The target was a bacterial PemK/MazF family toxin from a type II toxin-antitoxin system, or possibly one domain of it.

Target sequence: MPIREHPPQGSIVCVDYSTGFQKPEMVKTRLAIVLSPKMTSRPHLCTIVPLSLTAPSNPMPFNKLISIPFQLPQSWGQHERWIKGDMINAVGFHRINLLRLGKNKAGKRIYQYQALPDSLFKIVRQCALHGIGLSILTKHL

Starting minibinder: DDDDDDDDDDDDDDEALDKRIEDAIFRALINTVYVRQAPQFQDNEEYRRRGKEDLRESIEGLKKEVKNSDDAEVKDAVSDVADLMEAVIEEN

Every structure and binding outcome described here comes from computational prediction, not from measurement.

## Design 1: D43A/G51A

Neither binder D43, in a loop, nor G51, in helix 2, had a steady contact with the target. Changing both to alanine was predicted to stabilize the complex, and this design replaced the starting one as the baseline, the best so far. A51 only grazed target R42, A43 made no steady contact, and polar links to target R42 and K139 were lost elsewhere. Alanine suits a helix better than glycine, so the gain may have come from the binder's fold, though neither mutation was tested alone.

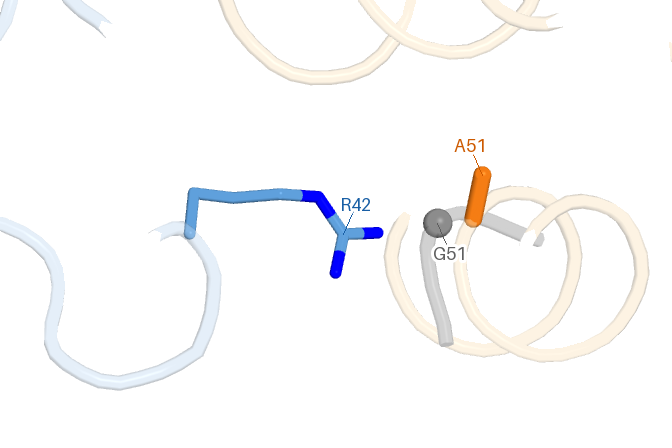
G51A beside target R42, with the old side chain in gray, the new one in orange and target residues in blue. Each close-up shows one of several predicted models, with close polar atoms joined by dashes; some don't hold up in repeat predictions, and the text doesn't count them.

## Design 2: Y34V

Y34, in binder helix 1, rested against target R42 and L45. Valine left predicted binding essentially unchanged, and the baseline stayed. V34 touched R42 but not L45, while binder N31 regained a hydrogen bond to R42. The loss and the gain may have offset each other.

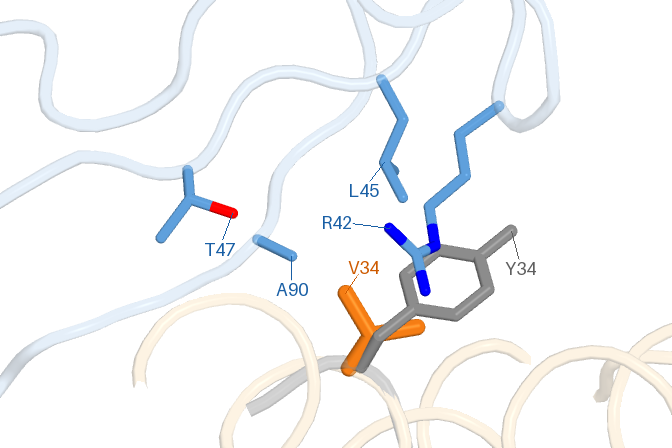
Y34V with target R42, L45, T47 and A90.

## Design 3: Q37M

Binder Q37, in helix 1, lay against target N89 and A90, hydrogen-bonding to N89 and to the backbone of A90. Methionine was predicted to weaken binding. M37 merely brushed the two residues. Although similar in size to glutamine, it lacks the amide, whose hydrogen bonds probably held the side chain against this strand of the target.

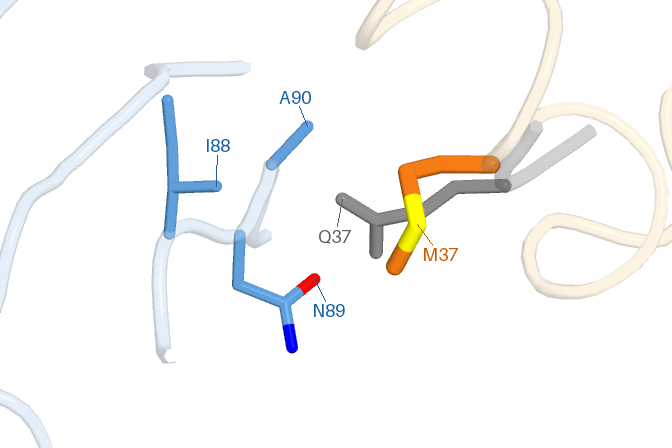
Q37M with target I88, N89 and A90.

## Design 4: A77V

A77, in binder helix 3, sat against target I136. The change to valine was predicted to destabilize the complex severely. No reliable binding arrangement emerged, so there were no new contacts to examine. A branched side chain may not fit where the helix comes so close to the target, and valine also favors helices less than alanine does.

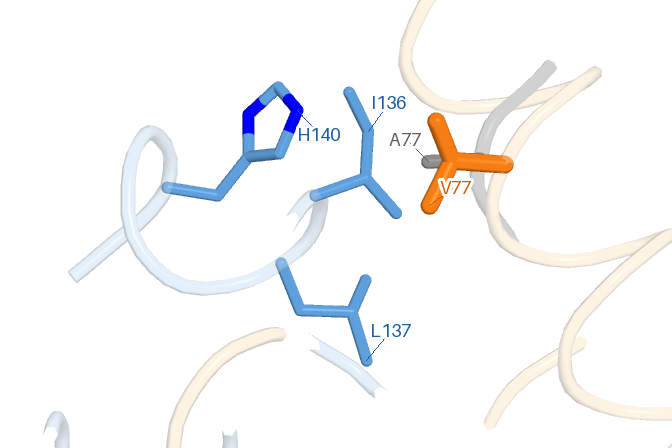
A77V with target I136, L137 and H140.

## Design 5: V33T/D71T

Binder V33, in helix 1, contacted target I88, and the loop residue D71 lightly touched target H140. With threonine at both positions, the binder was less likely to bind, by the model. T33 hydrogen-bonded to target T47 instead of packing against I88, and T71 had no lasting contact. Binder I25 also lost target L129, H140 and L141. One new hydrogen bond apparently could not repay the lost packing, whichever mutation caused it.

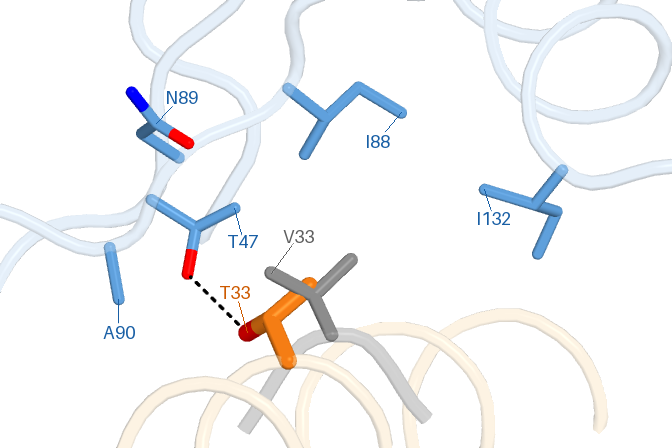
V33T with target T47, I88, N89, A90 and I132.

## Design 6: L29I/V81I

Binder L29, in helix 1, nestled against target A128, L129 and I132, while V81, in helix 3, met target L134 and L137. Two isoleucines were predicted to weaken binding. I29 kept only I132, I81 kept only L134, and binder I25 and I30 lost contacts too, despite a new salt bridge from binder E22 to target R125. Both mutations preserved hydrophobicity, which suggests that this surface also selects for shape.

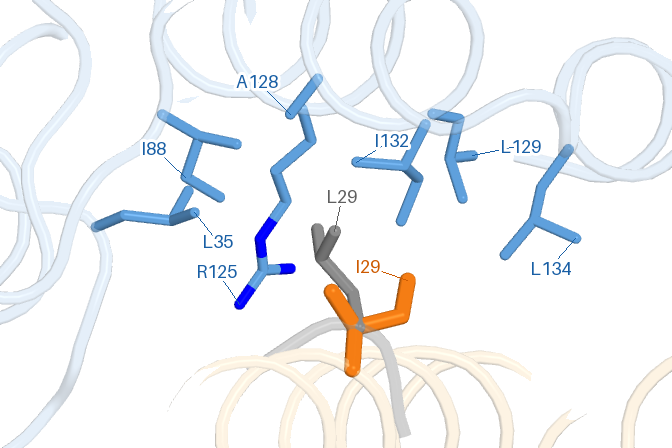
L29I with target L35, A128, L129, I132 and neighboring residues.

## Design 7: R36Y

R36, in binder helix 1, donated a hydrogen bond to the backbone of target I132. The complex was predicted to be less stable with tyrosine. Y36 found no steady partner, binder Q37 lost both its hydrogen bonds, and binder F41 lost target L45. A salt bridge between binder E73 and target K139 returned. Arginine's long, flexible reach probably helped secure this end of the helix in a way a rigid ring could not.

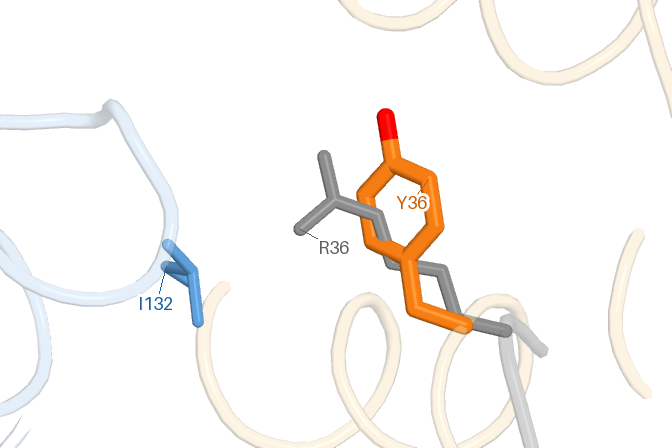
R36Y beside target I132.

## Design 8: F26Y/I30V

In binder helix 1, F26 touched target Q9, L35, F121 and R125, and I30 touched target L35, S36, M39 and T47. The double mutant was less likely to bind, by the model. Y26 lay against R125 and L141, and the shorter V30 retained only S36. Both had let go of target L35, although binder L29 picked it up. The thinner packing plausibly explained the result, but the two mutations could not be separated.

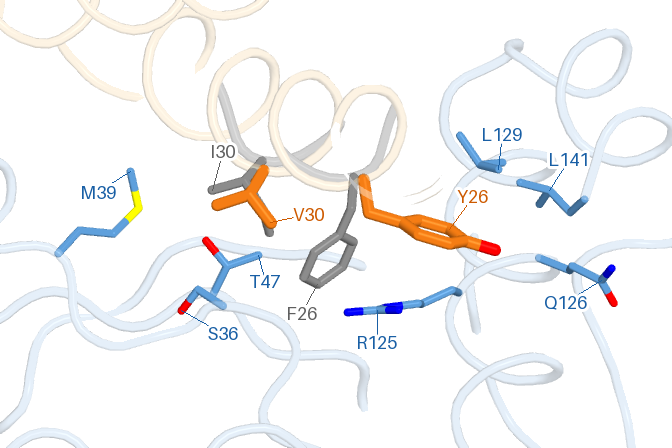
F26Y/I30V with target S36, M39, T47, R125, L141 and nearby residues.

## Design 9: Q37F

Binder Q37, with its hydrogen bonds to target N89 and the A90 backbone, was next replaced by phenylalanine. Predicted binding weakened. F37 made only glancing contact with target I88 and N89, and a new hydrogen bond from binder Q40 to N89 did not make up the difference. As with methionine, a nonpolar side chain seemed a poor match for these polar groups.

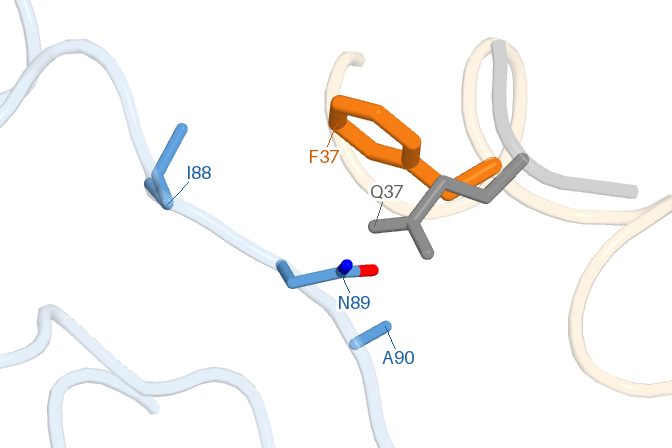
Q37F with target I88, N89 and A90.

## Design 10: R27Q

R27, in binder helix 1, had no steady partner on the target. Glutamine was predicted to strengthen binding, and the mutation joined the baseline. Q27 had no steady partner either, though the distant salt bridge between binder E73 and target K139 reappeared. Removing a positive charge may have helped against a surface bearing arginines, but the local contacts offered no explanation.

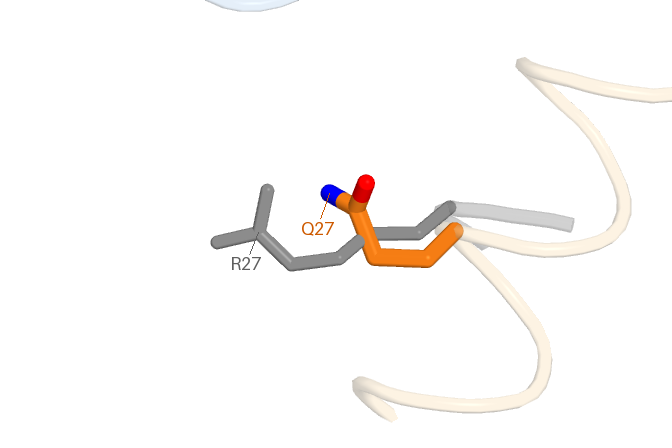
R27Q, with no target residue near enough to be shown.

## Design 11: M85L

Binder M85, in helix 3, just reached target L134. Leucine there was predicted to stabilize the complex and was carried forward. L85 turned the marginal touch into firm packing against L134. Being more compact and less flexible than methionine, leucine probably fitted this hydrophobic spot at a smaller cost in lost motion.

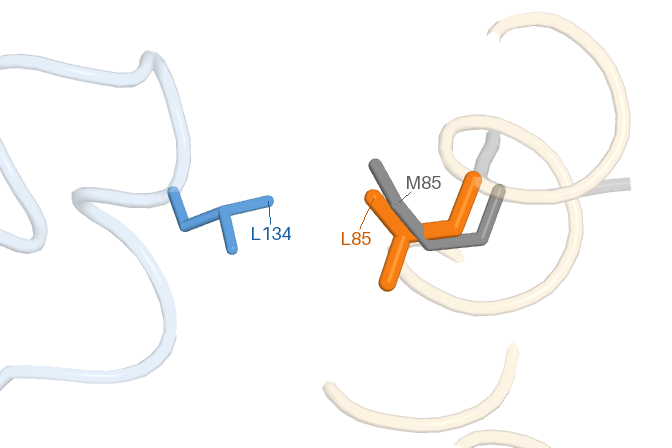
M85L beside target L134.

## Design 12: A77G/V78A

In binder helix 3, A77 leaned on target I136, and V78 skimmed target L137. Shortening both made the design far less likely to bind, by the model. G77 scarcely reached I136, and A78 had no steady contact. Farther away, binder Q37 lost its packing with target A90, and binder Y47 with target L45. Trimming adjacent side chains probably loosened the fit of helix 3, and glycine may also have weakened the helix itself.

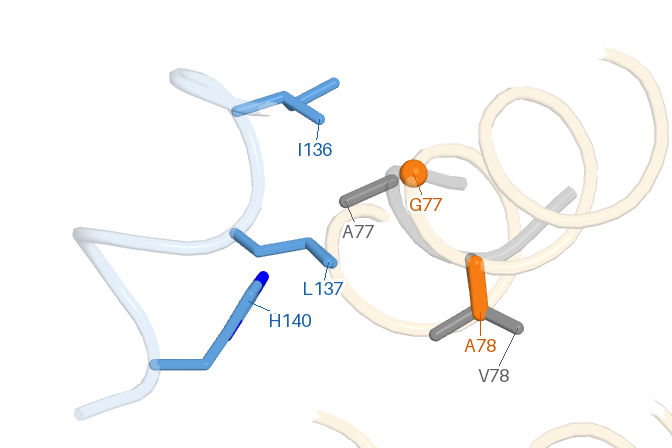
A77G/V78A with target I136, L137 and H140.

## Design 13: F26V/A51V

In this baseline, binder F26 contacted target L35 and R125, while A51 grazed target R42. Valine at both sites was predicted to destabilize the complex. V26 kept only R125, V51 had no steady contact, and the binder shifted on the target. Binder E22, I30 and Y34 each lost a partner, while L29, N31 and A77 each gained one. Two β-branched residues may have strained their helices, but the cause could not be assigned to either.

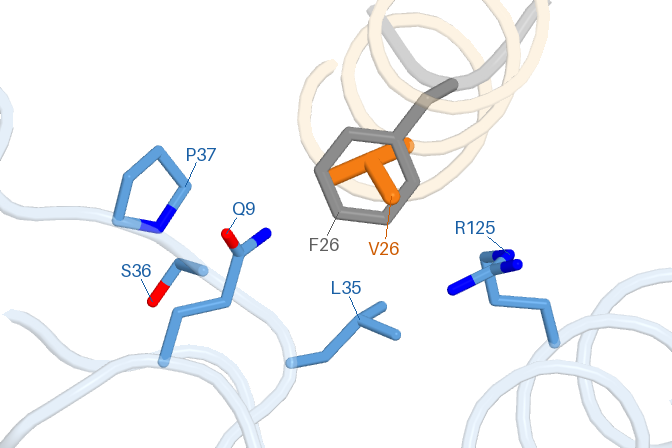
F26V with target Q9, L35, S36, P37 and R125.

## Design 14: F41V/E73P

Binder F41, in helix 1, covered target L45, and E73, early in helix 3, lay against target H140. This pair of mutations was predicted to weaken binding. V41 no longer held L45, P73 hardly touched H140, and binder Y34 lost target M39. Valine was probably too short to replace the ring, and proline offered neither glutamate's reach nor its charge. Either could have been responsible.

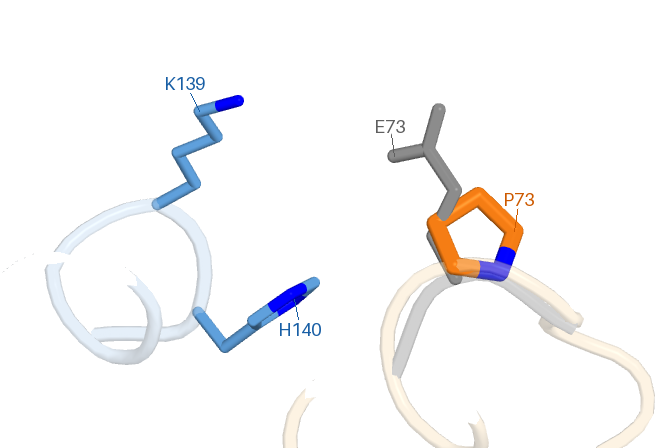
E73P with target K139 and H140.

## Design 15: E22R

E22, in binder helix 1, rested on target L141. Reversing its charge made no appreciable difference to predicted binding, so the baseline kept glutamate. R22 rested on L141 as well. The contact likely used the hydrocarbon stem that both side chains share, with the charged tip mattering little.

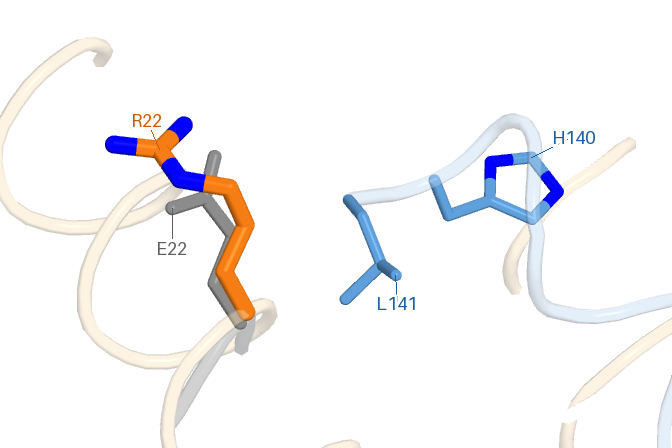
E22R with target H140 and L141.

## Design 16: F26T/Y47D

Binder F26 lay against target L35 and R125, and Y47, in helix 2, against target R42 and L45. Replacing both rings was predicted to strengthen binding, and the design became the baseline. T26 touched R125 and hydrogen-bonded to it, while binder L29 took up L35. D47 made no steady contact, and binder I30 lost target T47, but binder R50 no longer sat close to the like-charged target R42.

Threonine's hydroxyl offered a bond that the similarly sized valine could not, and the added negative charge may have eased repulsion near R42. Neither mutation could be credited alone.

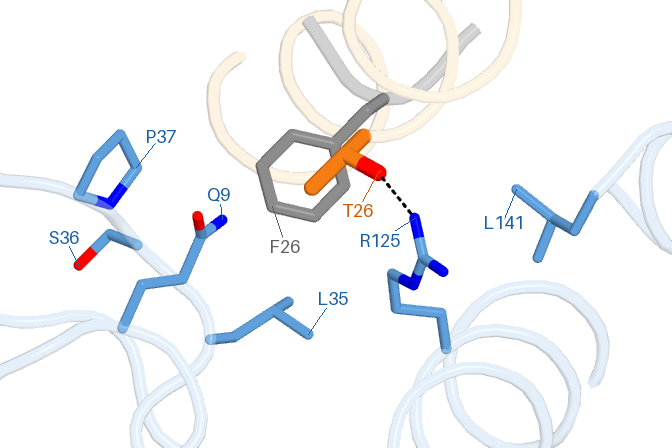
F26T with target L35, R125, L141 and surrounding residues.

## Design 17: D54T/L85F

Binder D54, in helix 2, formed a salt bridge with target R42, and L85 packed against target L134. The mutant was less likely to bind, by the model. T54 still touched R42 but could not pair with its charge, while F85 kept the L134 contact. The missing salt bridge was the more visible cost, although the bulkier ring may also have fitted less well.

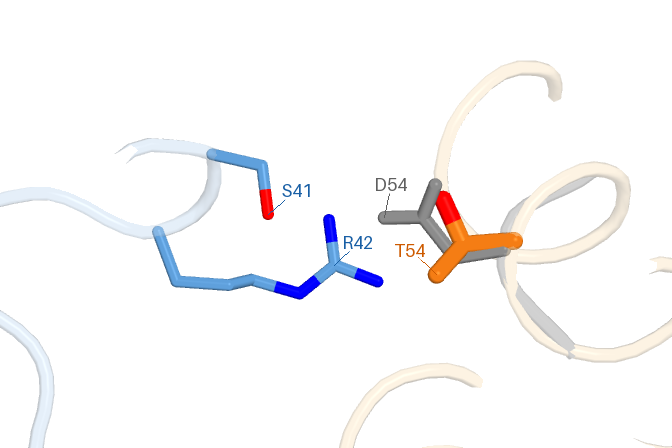
D54T with target S41 and R42.

## Design 18: D23E/L84A

D23, in binder helix 1, had no steady target contact, and L84, in helix 3, brushed target G133 and L134. Together the mutations were predicted to weaken binding sharply. E23 remained unengaged, while A84 met target L137. Binder V74, A77 and V81 lost target H140, I136 and L134, respectively, and A77 moved to H140. Helix 3 thus seemed to have slipped. L84 may have braced it despite touching the target so lightly, though D23E could not be ruled out.

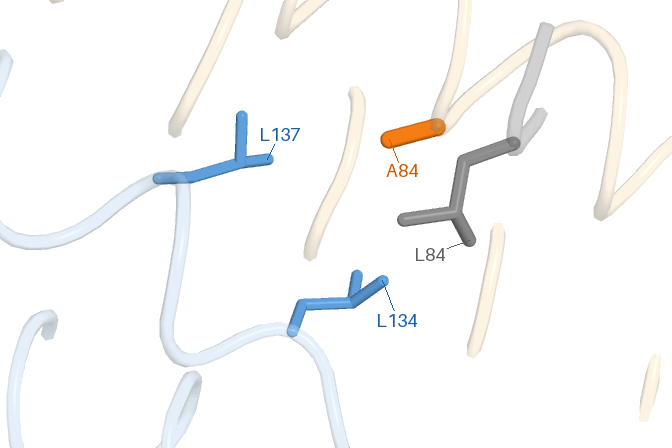
L84A with target L134 and L137, the old binder superimposed on the new pose.

## Design 19: A77G

Binder A77, still against target I136, was changed to glycine, this time alone. The mutation was predicted to destabilize the complex. G77 barely reached I136. Together with the valine result, this suggested a space suited to one methyl group, on a residue that supports the helix. The larger loss in design 12 hinted that V78 mattered too, although the baselines differed.

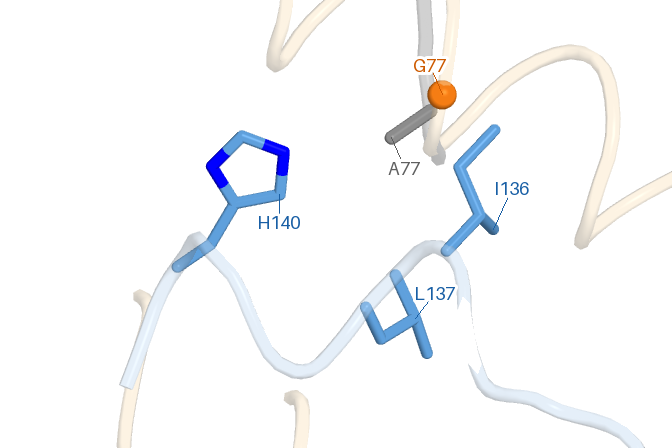
A77G with target I136, L137 and H140.

## The final design

Design 16 was the best overall. It carried F26T/R27Q/D43A/Y47D/G51A/M85L and was far more likely to bind than the starting design, by the model, with a confidently predicted interface.

Final sequence: DDDDDDDDDDDDDDEALDKRIEDAITQALINTVYVRQAPQFQANEEDRRRAKEDLRESIEGLKKEVKNSDDAEVKDAVSDVADLLEAVIEEN

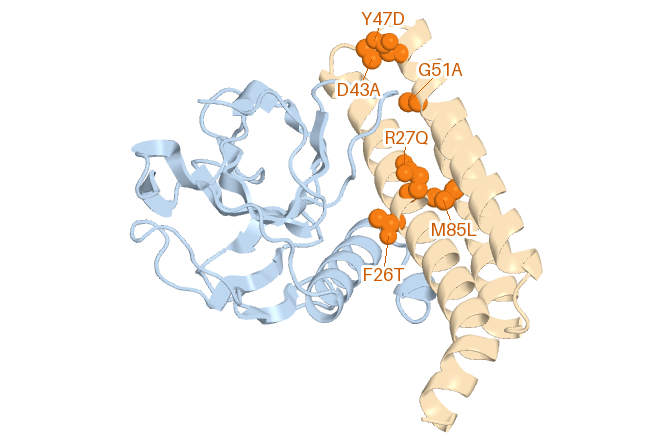
The whole final complex, with the target in pale blue, the binder in pale orange and side chains that differ from the start as orange spheres.

## What the target wants from a binder

The predictions favored closely fitted nonpolar side chains against the target's C-terminal region. In binder helix 1, I25, L29 and T32 covered target L129, I132, L137 and L141, with I30 and V33 extending the patch to target L35 and I88. In helix 3, V74 met target H140, the small A77 met I136, and V81 and L85 met L134.

Around this core, the predictions favored specific polar partners: binder R36 for the target's I132 backbone and Q37 for target N89 and A90. With less certainty, since they were tested only in pairs, they also favored a small hydroxyl side chain at binder position 26 for target R125, an acid at 54 for target R42, and a ring at 41 over target L45. Binder positions 22 and 34 each tolerated a very different residue, and position 27 did better with glutamine than arginine.

The changes to avoid, by the model, were growing or shrinking binder A77, putting nonpolar residues at 37, and replacing R36 with tyrosine. Paired mutations also argued against reshaping L29 and V81, making V33 polar, or trimming I30, V78 and L84.